# A nanobody against a Leptospiraceae holo-ACP synthase

Our starting design is a nanobody that lays its CDR loops across a largely helical face of holo-[acyl-carrier-protein] synthase from Leptospiraceae.

The target: MKIRVGNDLIENSRISEVYTKFGKKFLEKVFTEIEIDYCLGKKDPIPHLAARFCCKEAFIKAIDLPDGVALDFREIELTGNHFGKKYIKLTGKADFYFREQGFEEITVSITHTENYANAVILLYGKES

The starting nanobody: EVQLVESGGGLVQAGGSLRLSCVASGIFMGFDAMAWYRQPPGNERDWVATIRLFTTYYADSVKGRFTVSRDNAKNTLYLQMNSLEPEDTATYYCWDQDNSIWGQGTLVTVSS

Folding the sequences together gives this model.
């Protein structure tokens, strides 16, 4: 069995600064429409945006990318079912490398406080 | 017209430092995956460093010596090169991965 872990922690203020300065341009380059709609529906979107950013970084840390390859952050989407359970949806190159490396399942846990957001991602698969 | 223009190359002695700049026009680079590549004389282009948002990645050969950074207000990508070695001699190219656009390159020559 093959298991990889990724973890990312960010200060919410780093997301707040970029969002304040660049607004929609920042959101559309980093987040999917589903993520944007969810986060902007919150009273304070910043911790929620930061948590989704952490999901993207945690996945990138867990996956084994070739030298020089950078993923589009929008290919790594945090979404949920009707019961509120969170899961990661992969598209594009993110999905390609995930499957090529023999991973079959991905789980995620997120949290945030007033000042910080964090995500932990586990990738599971068979030896490739 | 979308362009990436590198500058800051030149001749420098081994052990020296140099800072390269890459200015974008026609696009805003600030959230793109931006990279530096280098092509030694007679060789293929090799990846040097990449930046996307807050995260930086480096080739093993340059870790600890080179720093990639970005100034979004100036729409400019930088490569700070310290402790330069003759093996760092190459033409350095800026690359926007998201738009698949190369700059024209700037030559760095490191003399022993």
């Amino acid at each position: 069995m093959k298991i990889r872990v990724g973890n990312d922690l960010i200060e919410n203020s780093r997301i707040s600064e970029v969002y304040t300065k660049f607004g929609k341009k920042f959101l559309e380059k980093v987040f999917t429409e589903i993520e944007i709609d969810y986060c902007l529906g919150k009273k304070d979107p910043i911790p929620h945006l930061a948590a989704r950013f952490c999901c993207k970084e945690a996945f990138i840390k867990a996956i084994d990318l070739p030298d020089g390859v950078a993923l589009d952050f929008r290919e790594i989407e945090l979404t949920g079912n009707h019961f509120g359970k969170k899961y990661i949806k992969l598209t594009g190159k993110a999905d390609f490398y995930f499957r090529e490396q023999g991973f079959e399942e991905i789980t995620v846990s997120i949290t945030h406080t007033e000042n910080y957001a964090n995500a932990v991602i586990l990738l599971y698969g068979k030896e490739s | 017209e979308v362009q990436l223009v590198e500058s800051g190359g030149g001749l420098v002695q081994a052990g020296g430092s140099l800072r390269l700049s890459c200015v974008a026009s026609g696009i805003f680079m600030g959230f793109d995956a931006m990279a530096w590549y280098r092509q030694p004389p007679g060789n293929e282009r090799d990846w040097v460093a990449t930046i996307r948002l807050f995260t930086t990645y480096y080739a093993d050969s340059v870790k600890g010596r080179f720093t990639v950074s970005r100034d979004n207000a100036k729409n400019t990508l930088y490569l700070q090169m310290n402790s330069l070695e003759p093996e760092d001699t190459a033409t350095y190219y800026c690359w926007d991965q998201d738009n698949s656009i190369w700059g024209q390159g700037t030559l760095v020559t490191v003399s022993s």

Every structure here is modelled, and every change in binding is a prediction rather than a measurement. Numbering runs sequentially along each chain, with no antibody scheme.

From CDR1, F28 and F31 rest on the helical stretch around target F22, while D32 forms a salt bridge with target K29. From CDR2, L53 and F54 cover a hydrophobic patch around target F53, R52 hydrogen-bonds to the backbone of target L71, and T55 hydrogen-bonds to target E57. In CDR3, Q97 meets target A70 and D98 also pairs with target K29. Framework W47 leans on target D67 and G68.

Each trial edits the parent sequence, meaning the best nanobody so far.

## CDR1 and CDR2 on the hydrophobic face

Trial 1 makes F31L in CDR1 and R52Q in CDR2, and predicted affinity increases. Leucine gives up target V18 but still packs against target F22, K25, F26 and K29. Glutamine keeps arginine's backbone hydrogen bond to target L71 and its contact with target F73. Shedding a positive charge near a lysine-rich surface may help, though we cannot separate the edits. Both enter the parent sequence.

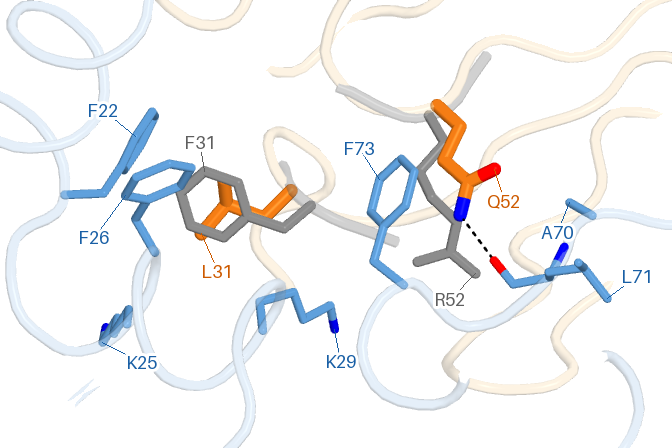
F31L and R52Q among target F22, K25, F26, K29, L71 and F73, with old side chains gray, new ones orange and target residues blue. These views use one predicted model apiece and draw its polar contacts as dashes; some don't hold up in repeat predictions, and the text doesn't count them.

Trial 2 tries Q52F and F54W, both in CDR2. Predicted binding is weaker. Tryptophan touches the same residues as the phenylalanine it replaces. At 52, the ring gains target K29 and V30 but cannot donate the hydrogen bond to target L71, and binder L31 loses target K29. The added packing seems a poor trade, and the parent sequence stands.

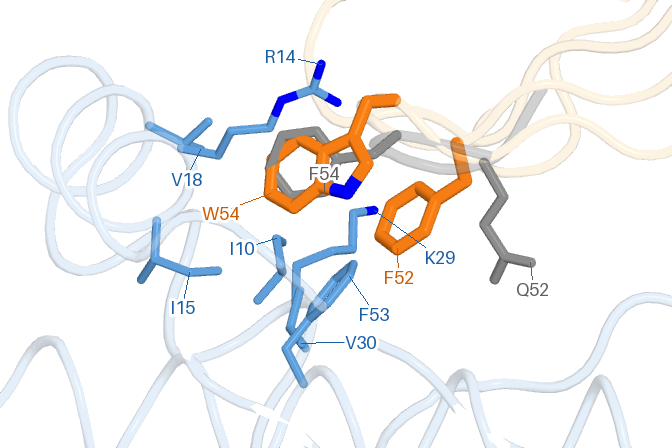
F54W and Q52F beside target I10, R14, I15, V18, K29, V30 and F53.

With T50E and L53F in CDR2, trial 3 sees predicted affinity decrease sharply. The new ring packs against target F26, V30, F53 and F73, while binder F54 loses target I15. Glutamate only brushes target G68 and A70, so it may bring a charge to the interface with nothing to balance it. Neither edit is kept.

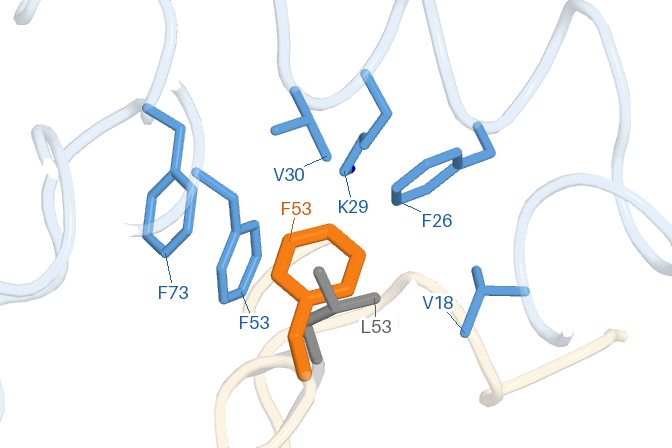
L53F with target V18, F26, K29, V30, F53 and F73.

Trial 4 pairs L31Y with L53I, and predicted binding is much weaker. Tyrosine hydrogen-bonds to the backbone of target K25 but leaves target F22, and isoleucine no longer reaches target F26. Both changes thin the packing on aromatic rings, which probably outweighs the new bond.

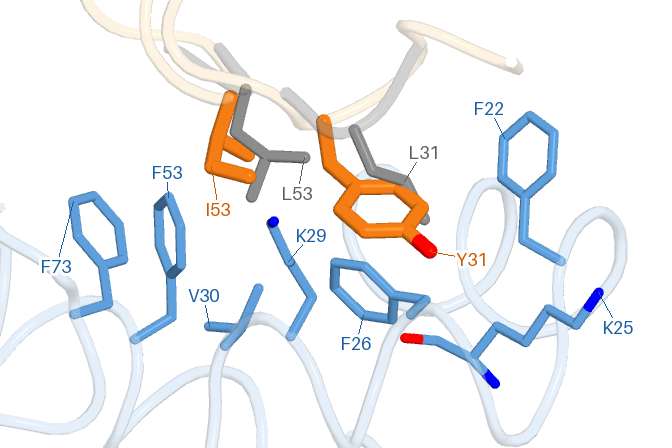
L31Y and L53I near target F22, K25, F26, F53 and F73.

In trial 5, L31T joins the CDR2 edit T55K, and there is a large decrease in predicted affinity. The smaller threonine at 31 loses target F22 and K25. Lysine trades the hydrogen bond with target E57 for a salt bridge to target D8, but lands near the like charge of target K61. Lost packing and repulsion are both plausible costs.

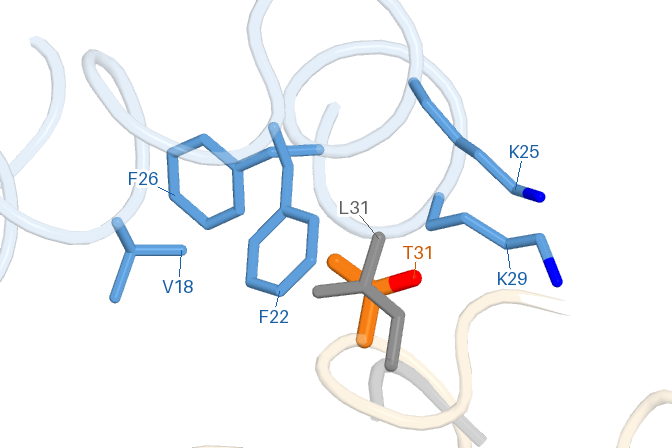
L31T against target V18, F22, K25, F26 and K29.

Trial 6 combines F28M in CDR1 with F54L and Y57Q in CDR2. Predicted binding is essentially unchanged. Methionine only grazes target F22, glutamine loosens tyrosine's contact with target I60, and leucine loses target I10 and I15 while holding target R14, V18 and F53. These three rings appear replaceable, but with no gain the parent sequence stays.

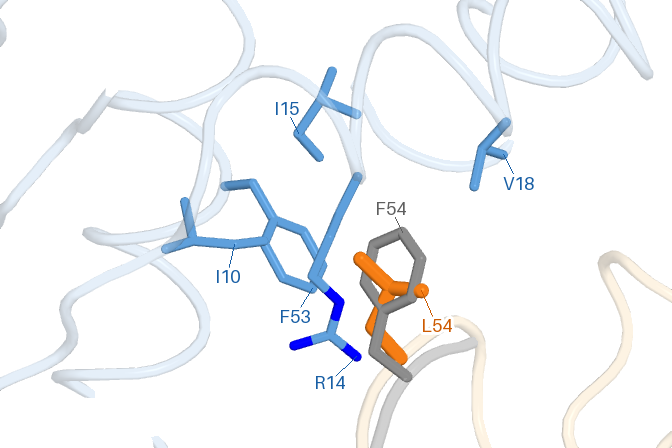
F54L with target I10, R14, I15, V18 and F53.

## The lysine edge and the target loop

Trial 7 brings F28E and M29V to CDR1 and S100D to CDR3, and predicted binding is stronger. Glutamate still packs on target F22 and adds a salt bridge to target K25. Positions 29 and 100 have no lasting contact before or after. The bridge is the most visible explanation, although extra negative charge may also suit this basic surface more generally. All three edits are carried forward.

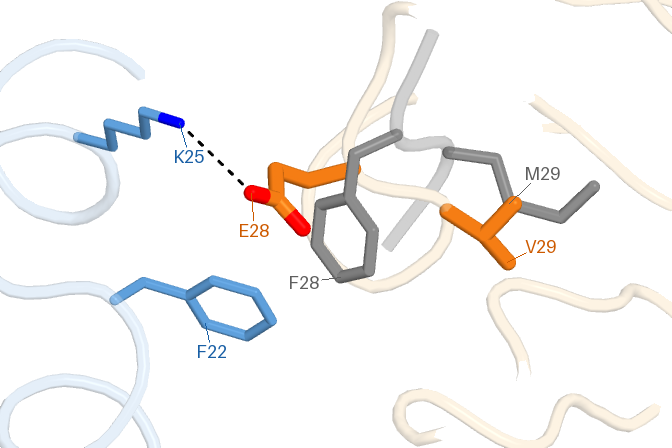
F28E and M29V, shown with target F22 and K25.

Trial 8 edits all three loops, with D32R, Q52M and Q97Y. Predicted affinity decreases steeply. The complex cannot be modelled reliably, so we can only reason from what is removed: a salt bridge to target K29 and hydrogen bonds to the backbone of target L71 and A70. Arginine would also put a positive charge beside that lysine.

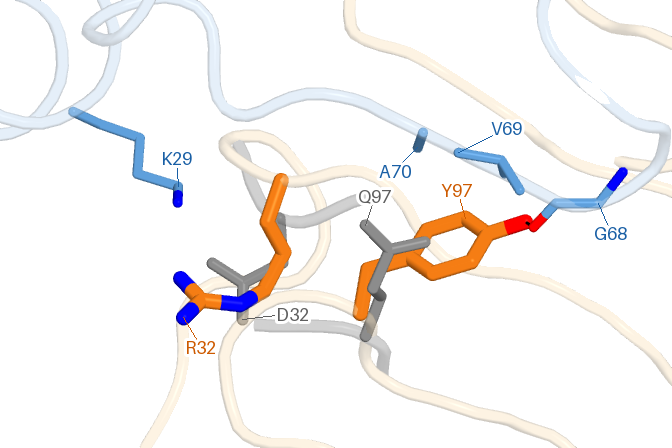
Q97Y and D32R, shown with target K29, G68, V69 and A70.

E28F and L31V make up trial 9, where predicted binding is weaker. Phenylalanine packs on target F22 and K25 but cannot form the salt bridge, and the shorter valine falls short of target K25. The loop's hold on that lysine seems to suffer from both sides.

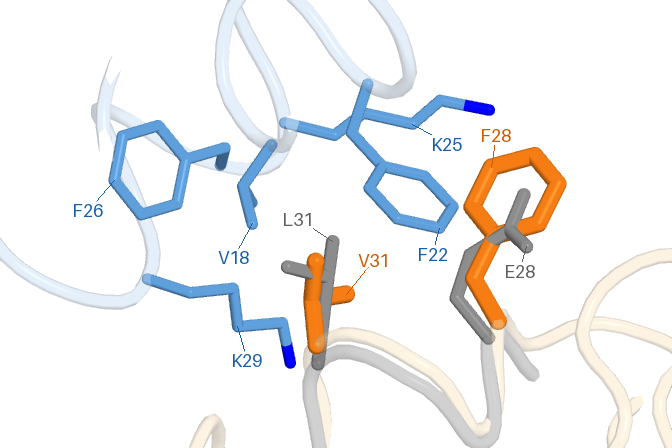
L31V and E28F beside target V18, F22, K25, F26 and K29.

For trial 10 we have Q52M, L53Y and Q97V, and predicted binding is far weaker. Methionine packs on target A70 and F73 without bonding to target L71, and valine loses touch with target A70. Tyrosine gives up target F26, perhaps because its hydroxyl fits the greasy patch badly. Further away, binder E28 loses its salt bridge, suggesting that the disturbance spreads.

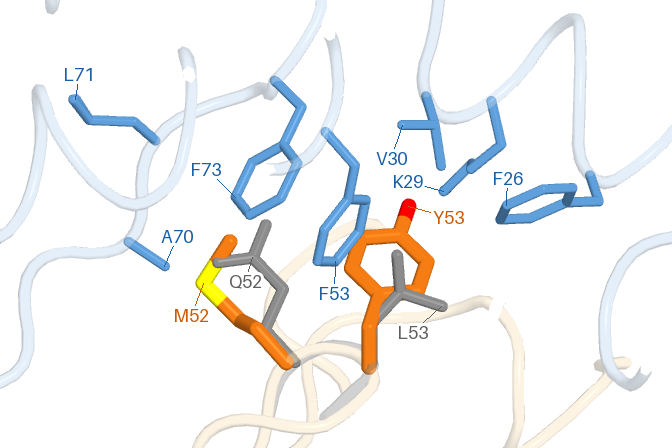
L53Y and Q52M among target F26, V30, F53, A70, L71 and F73.

Trial 11 introduces A33F in CDR1, Q52V in CDR2 and D98W in CDR3. Again predicted affinity decreases greatly. The new rings find surfaces, phenylalanine on target A70 and tryptophan on target K29 and R74. But the salt bridge from 98 disappears, as do the hydrogen bonds from 52 and 97, and binder L53 leaves target F73. Bulk apparently cannot substitute for these contacts.

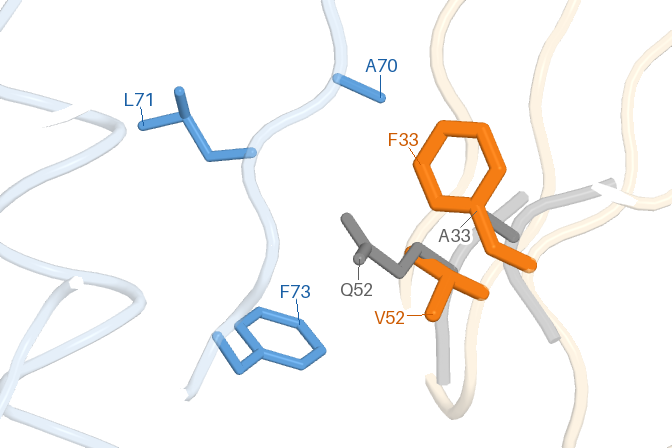
Q52V and A33F near target A70, L71 and F73.

Trial 12 sets L31V alongside D98E, and predicted affinity decreases. The longer acid keeps the salt bridge to target K29 and adds one to target R74, which looks favorable. Valine, however, again loses target K25. Since both trials with this valine go the same way, it is the likelier cause.

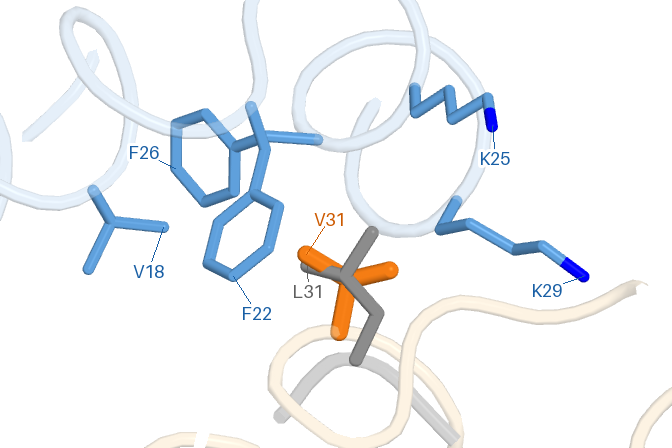
L31V with target V18, F22, K25, F26 and K29.

## The helical patch and its rim

Trial 13 makes L31Y and F54E. Predicted binding is much weaker, and no dependable binding geometry emerges. Both original side chains cover largely nonpolar surface. Glutamate at 54 would be near target R14, but it would also press a charge against target I10, V18 and F53, a likely penalty.

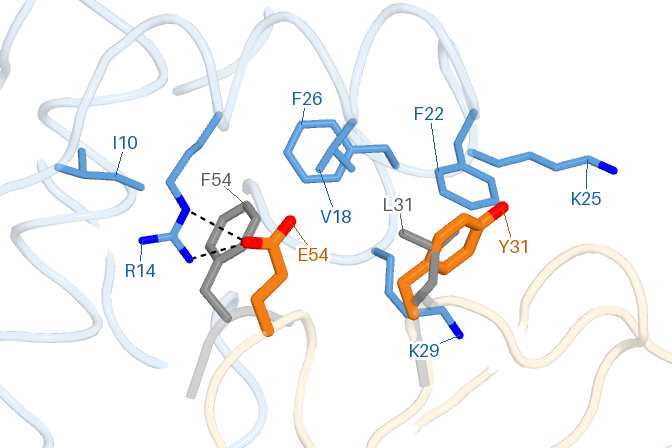
L31Y and F54E, shown with target I10, R14, V18, F22, F26 and K29.

With D32N, A33G and Y57D in trial 14, predicted affinity decreases. Asparagine reduces the salt bridge with target K29 to a neutral hydrogen bond, and binder L31 slips off that lysine too. Positions 33 and 57 lose contacts that were already faint. The looser grip on target K29 is a reasonable suspect, though glycine may also make CDR1 more flexible.

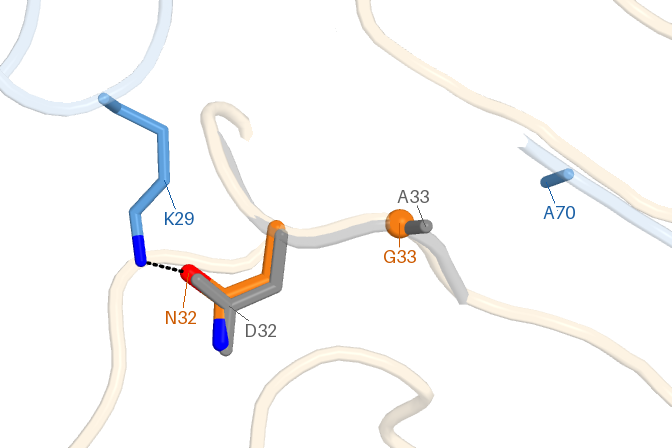
D32N and A33G beside target K29 and A70.

Trial 15 tests E28Y and L31F, and predicted binding is weaker. Phenylalanine regains target V18, while tyrosine packs on target F22 but forfeits the salt bridge to target K25. Together with trial 9, this suggests that an acid serves position 28 better than a ring, although neither trial isolates it.

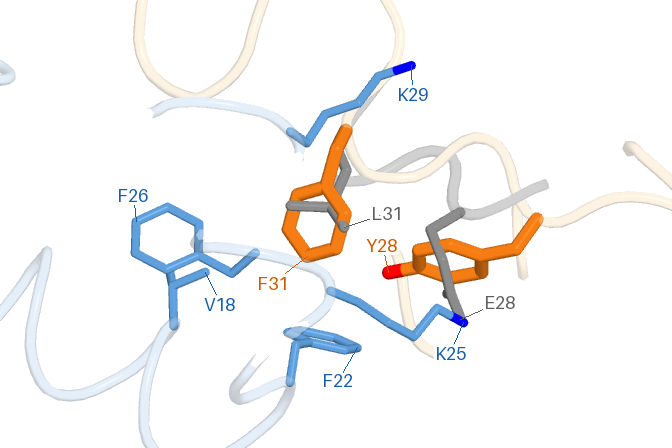
L31F and E28Y against target V18, F22, K25, F26 and K29.

Trial 16 combines L53F with Q97N in CDR3. Predicted affinity increases. The ring touches target F26, V30, F53 and F73, as leucine does in the parent sequence, and may fill that aromatic pocket more fully. Asparagine loses the hydrogen bond to target A70 and binder F54 loses target I15, so the contacts alone do not explain the gain. Both edits join the parent sequence. Because L53F also appears in trial 3, suspicion for that decrease now falls on T50E.

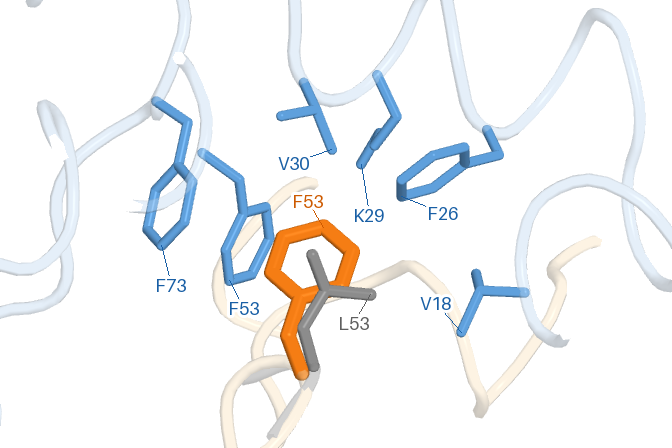
L53F among target V18, F26, K29, V30, F53 and F73.

In trial 17, G30P in CDR1 accompanies F53D in CDR2, and predicted binding is far weaker. Proline packs on target F22, which glycine only brushes, but it also constrains the backbone. Aspartate abandons target F26 and V30 and sits close to the like charge of target E57. An acid in this pocket is probably the larger problem.

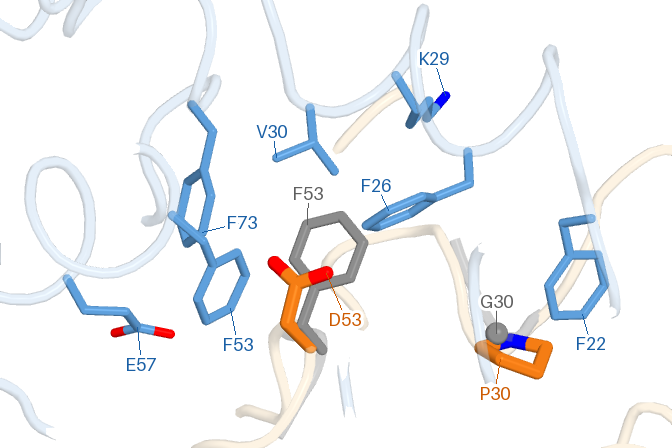
F53D and G30P near target F22, F26, V30, F53, E57 and F73.

Trial 18 pairs L31Y with Q52V, giving a large decrease in predicted affinity. Position 31 gains a backbone hydrogen bond with target K29 but loses target F26, and valine makes no stable contact. Binder D32 loses its salt bridge, while binder F53 shifts from target F53 and F73 toward target V18 and K29. The loops seem to have moved out of register, and the parent sequence is retained.

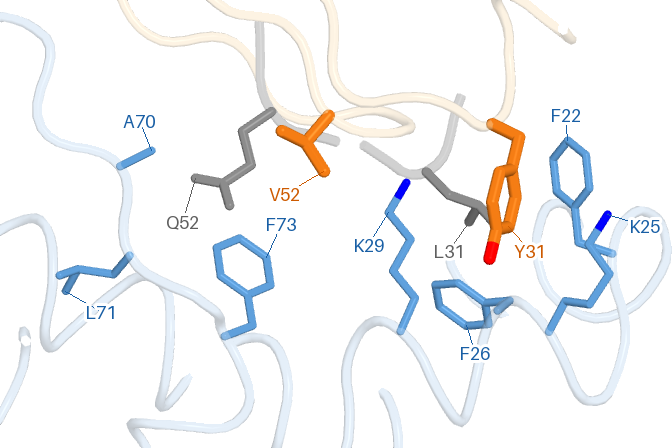
L31Y and Q52V with target F22, K25, F26, K29, L71 and F73.

## The whole interface

The best design comes from trial 16 and carries F28E, M29V, F31L, R52Q, L53F, Q97N and S100D. Its interface is modelled with confidence, and its predicted binding is far stronger than that of the starting design.

The final nanobody: EVQLVESGGGLVQAGGSLRLSCVASGIEVGLDAMAWYRQPPGNERDWVATIQFFTTYYADSVKGRFTVSRDNAKNTLYLQMNSLEPEDTATYYCWDNDNDIWGQGTLVTVSS

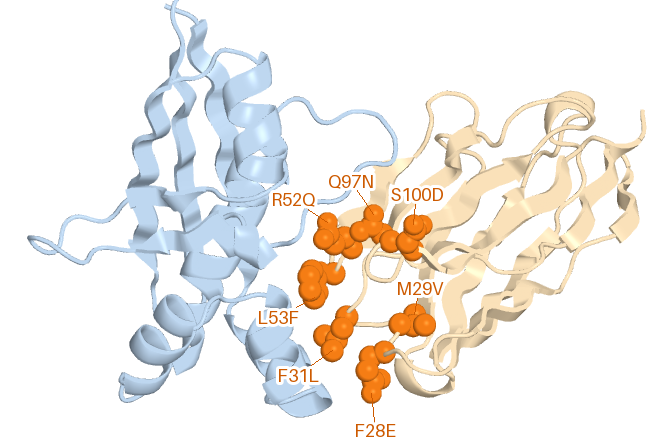
The final complex, with the target pale blue, the binder pale orange and side chains that differ from the start as orange spheres.

What does this target want? Bearing in mind that edits always come in groups, the predictions favor a hydrophobic center with acids along its lysine edge. Binder position 53 does best with phenylalanine among target F26, V30, F53 and F73. Position 54 needs a nonpolar side chain over target V18 and F53, with phenylalanine retained and leucine apparently tolerated. At 31, leucine spans target F22, K25, F26 and K29.

Around that center, the predictions favor binder E28 facing target K25, and binder D32 and D98 facing target K29. Glutamine at 52 supplies a hydrogen bond to the backbone of target L71, and binder T55 supplies one to target E57. The bond from position 97 appears dispensable.

They argue against charges at 53 or 54, an acid at 50, and positive side chains at 32 or 55. They also disfavor tyrosine, threonine or valine at 31, and any nonpolar replacement at 52 that gives up its hydrogen bond.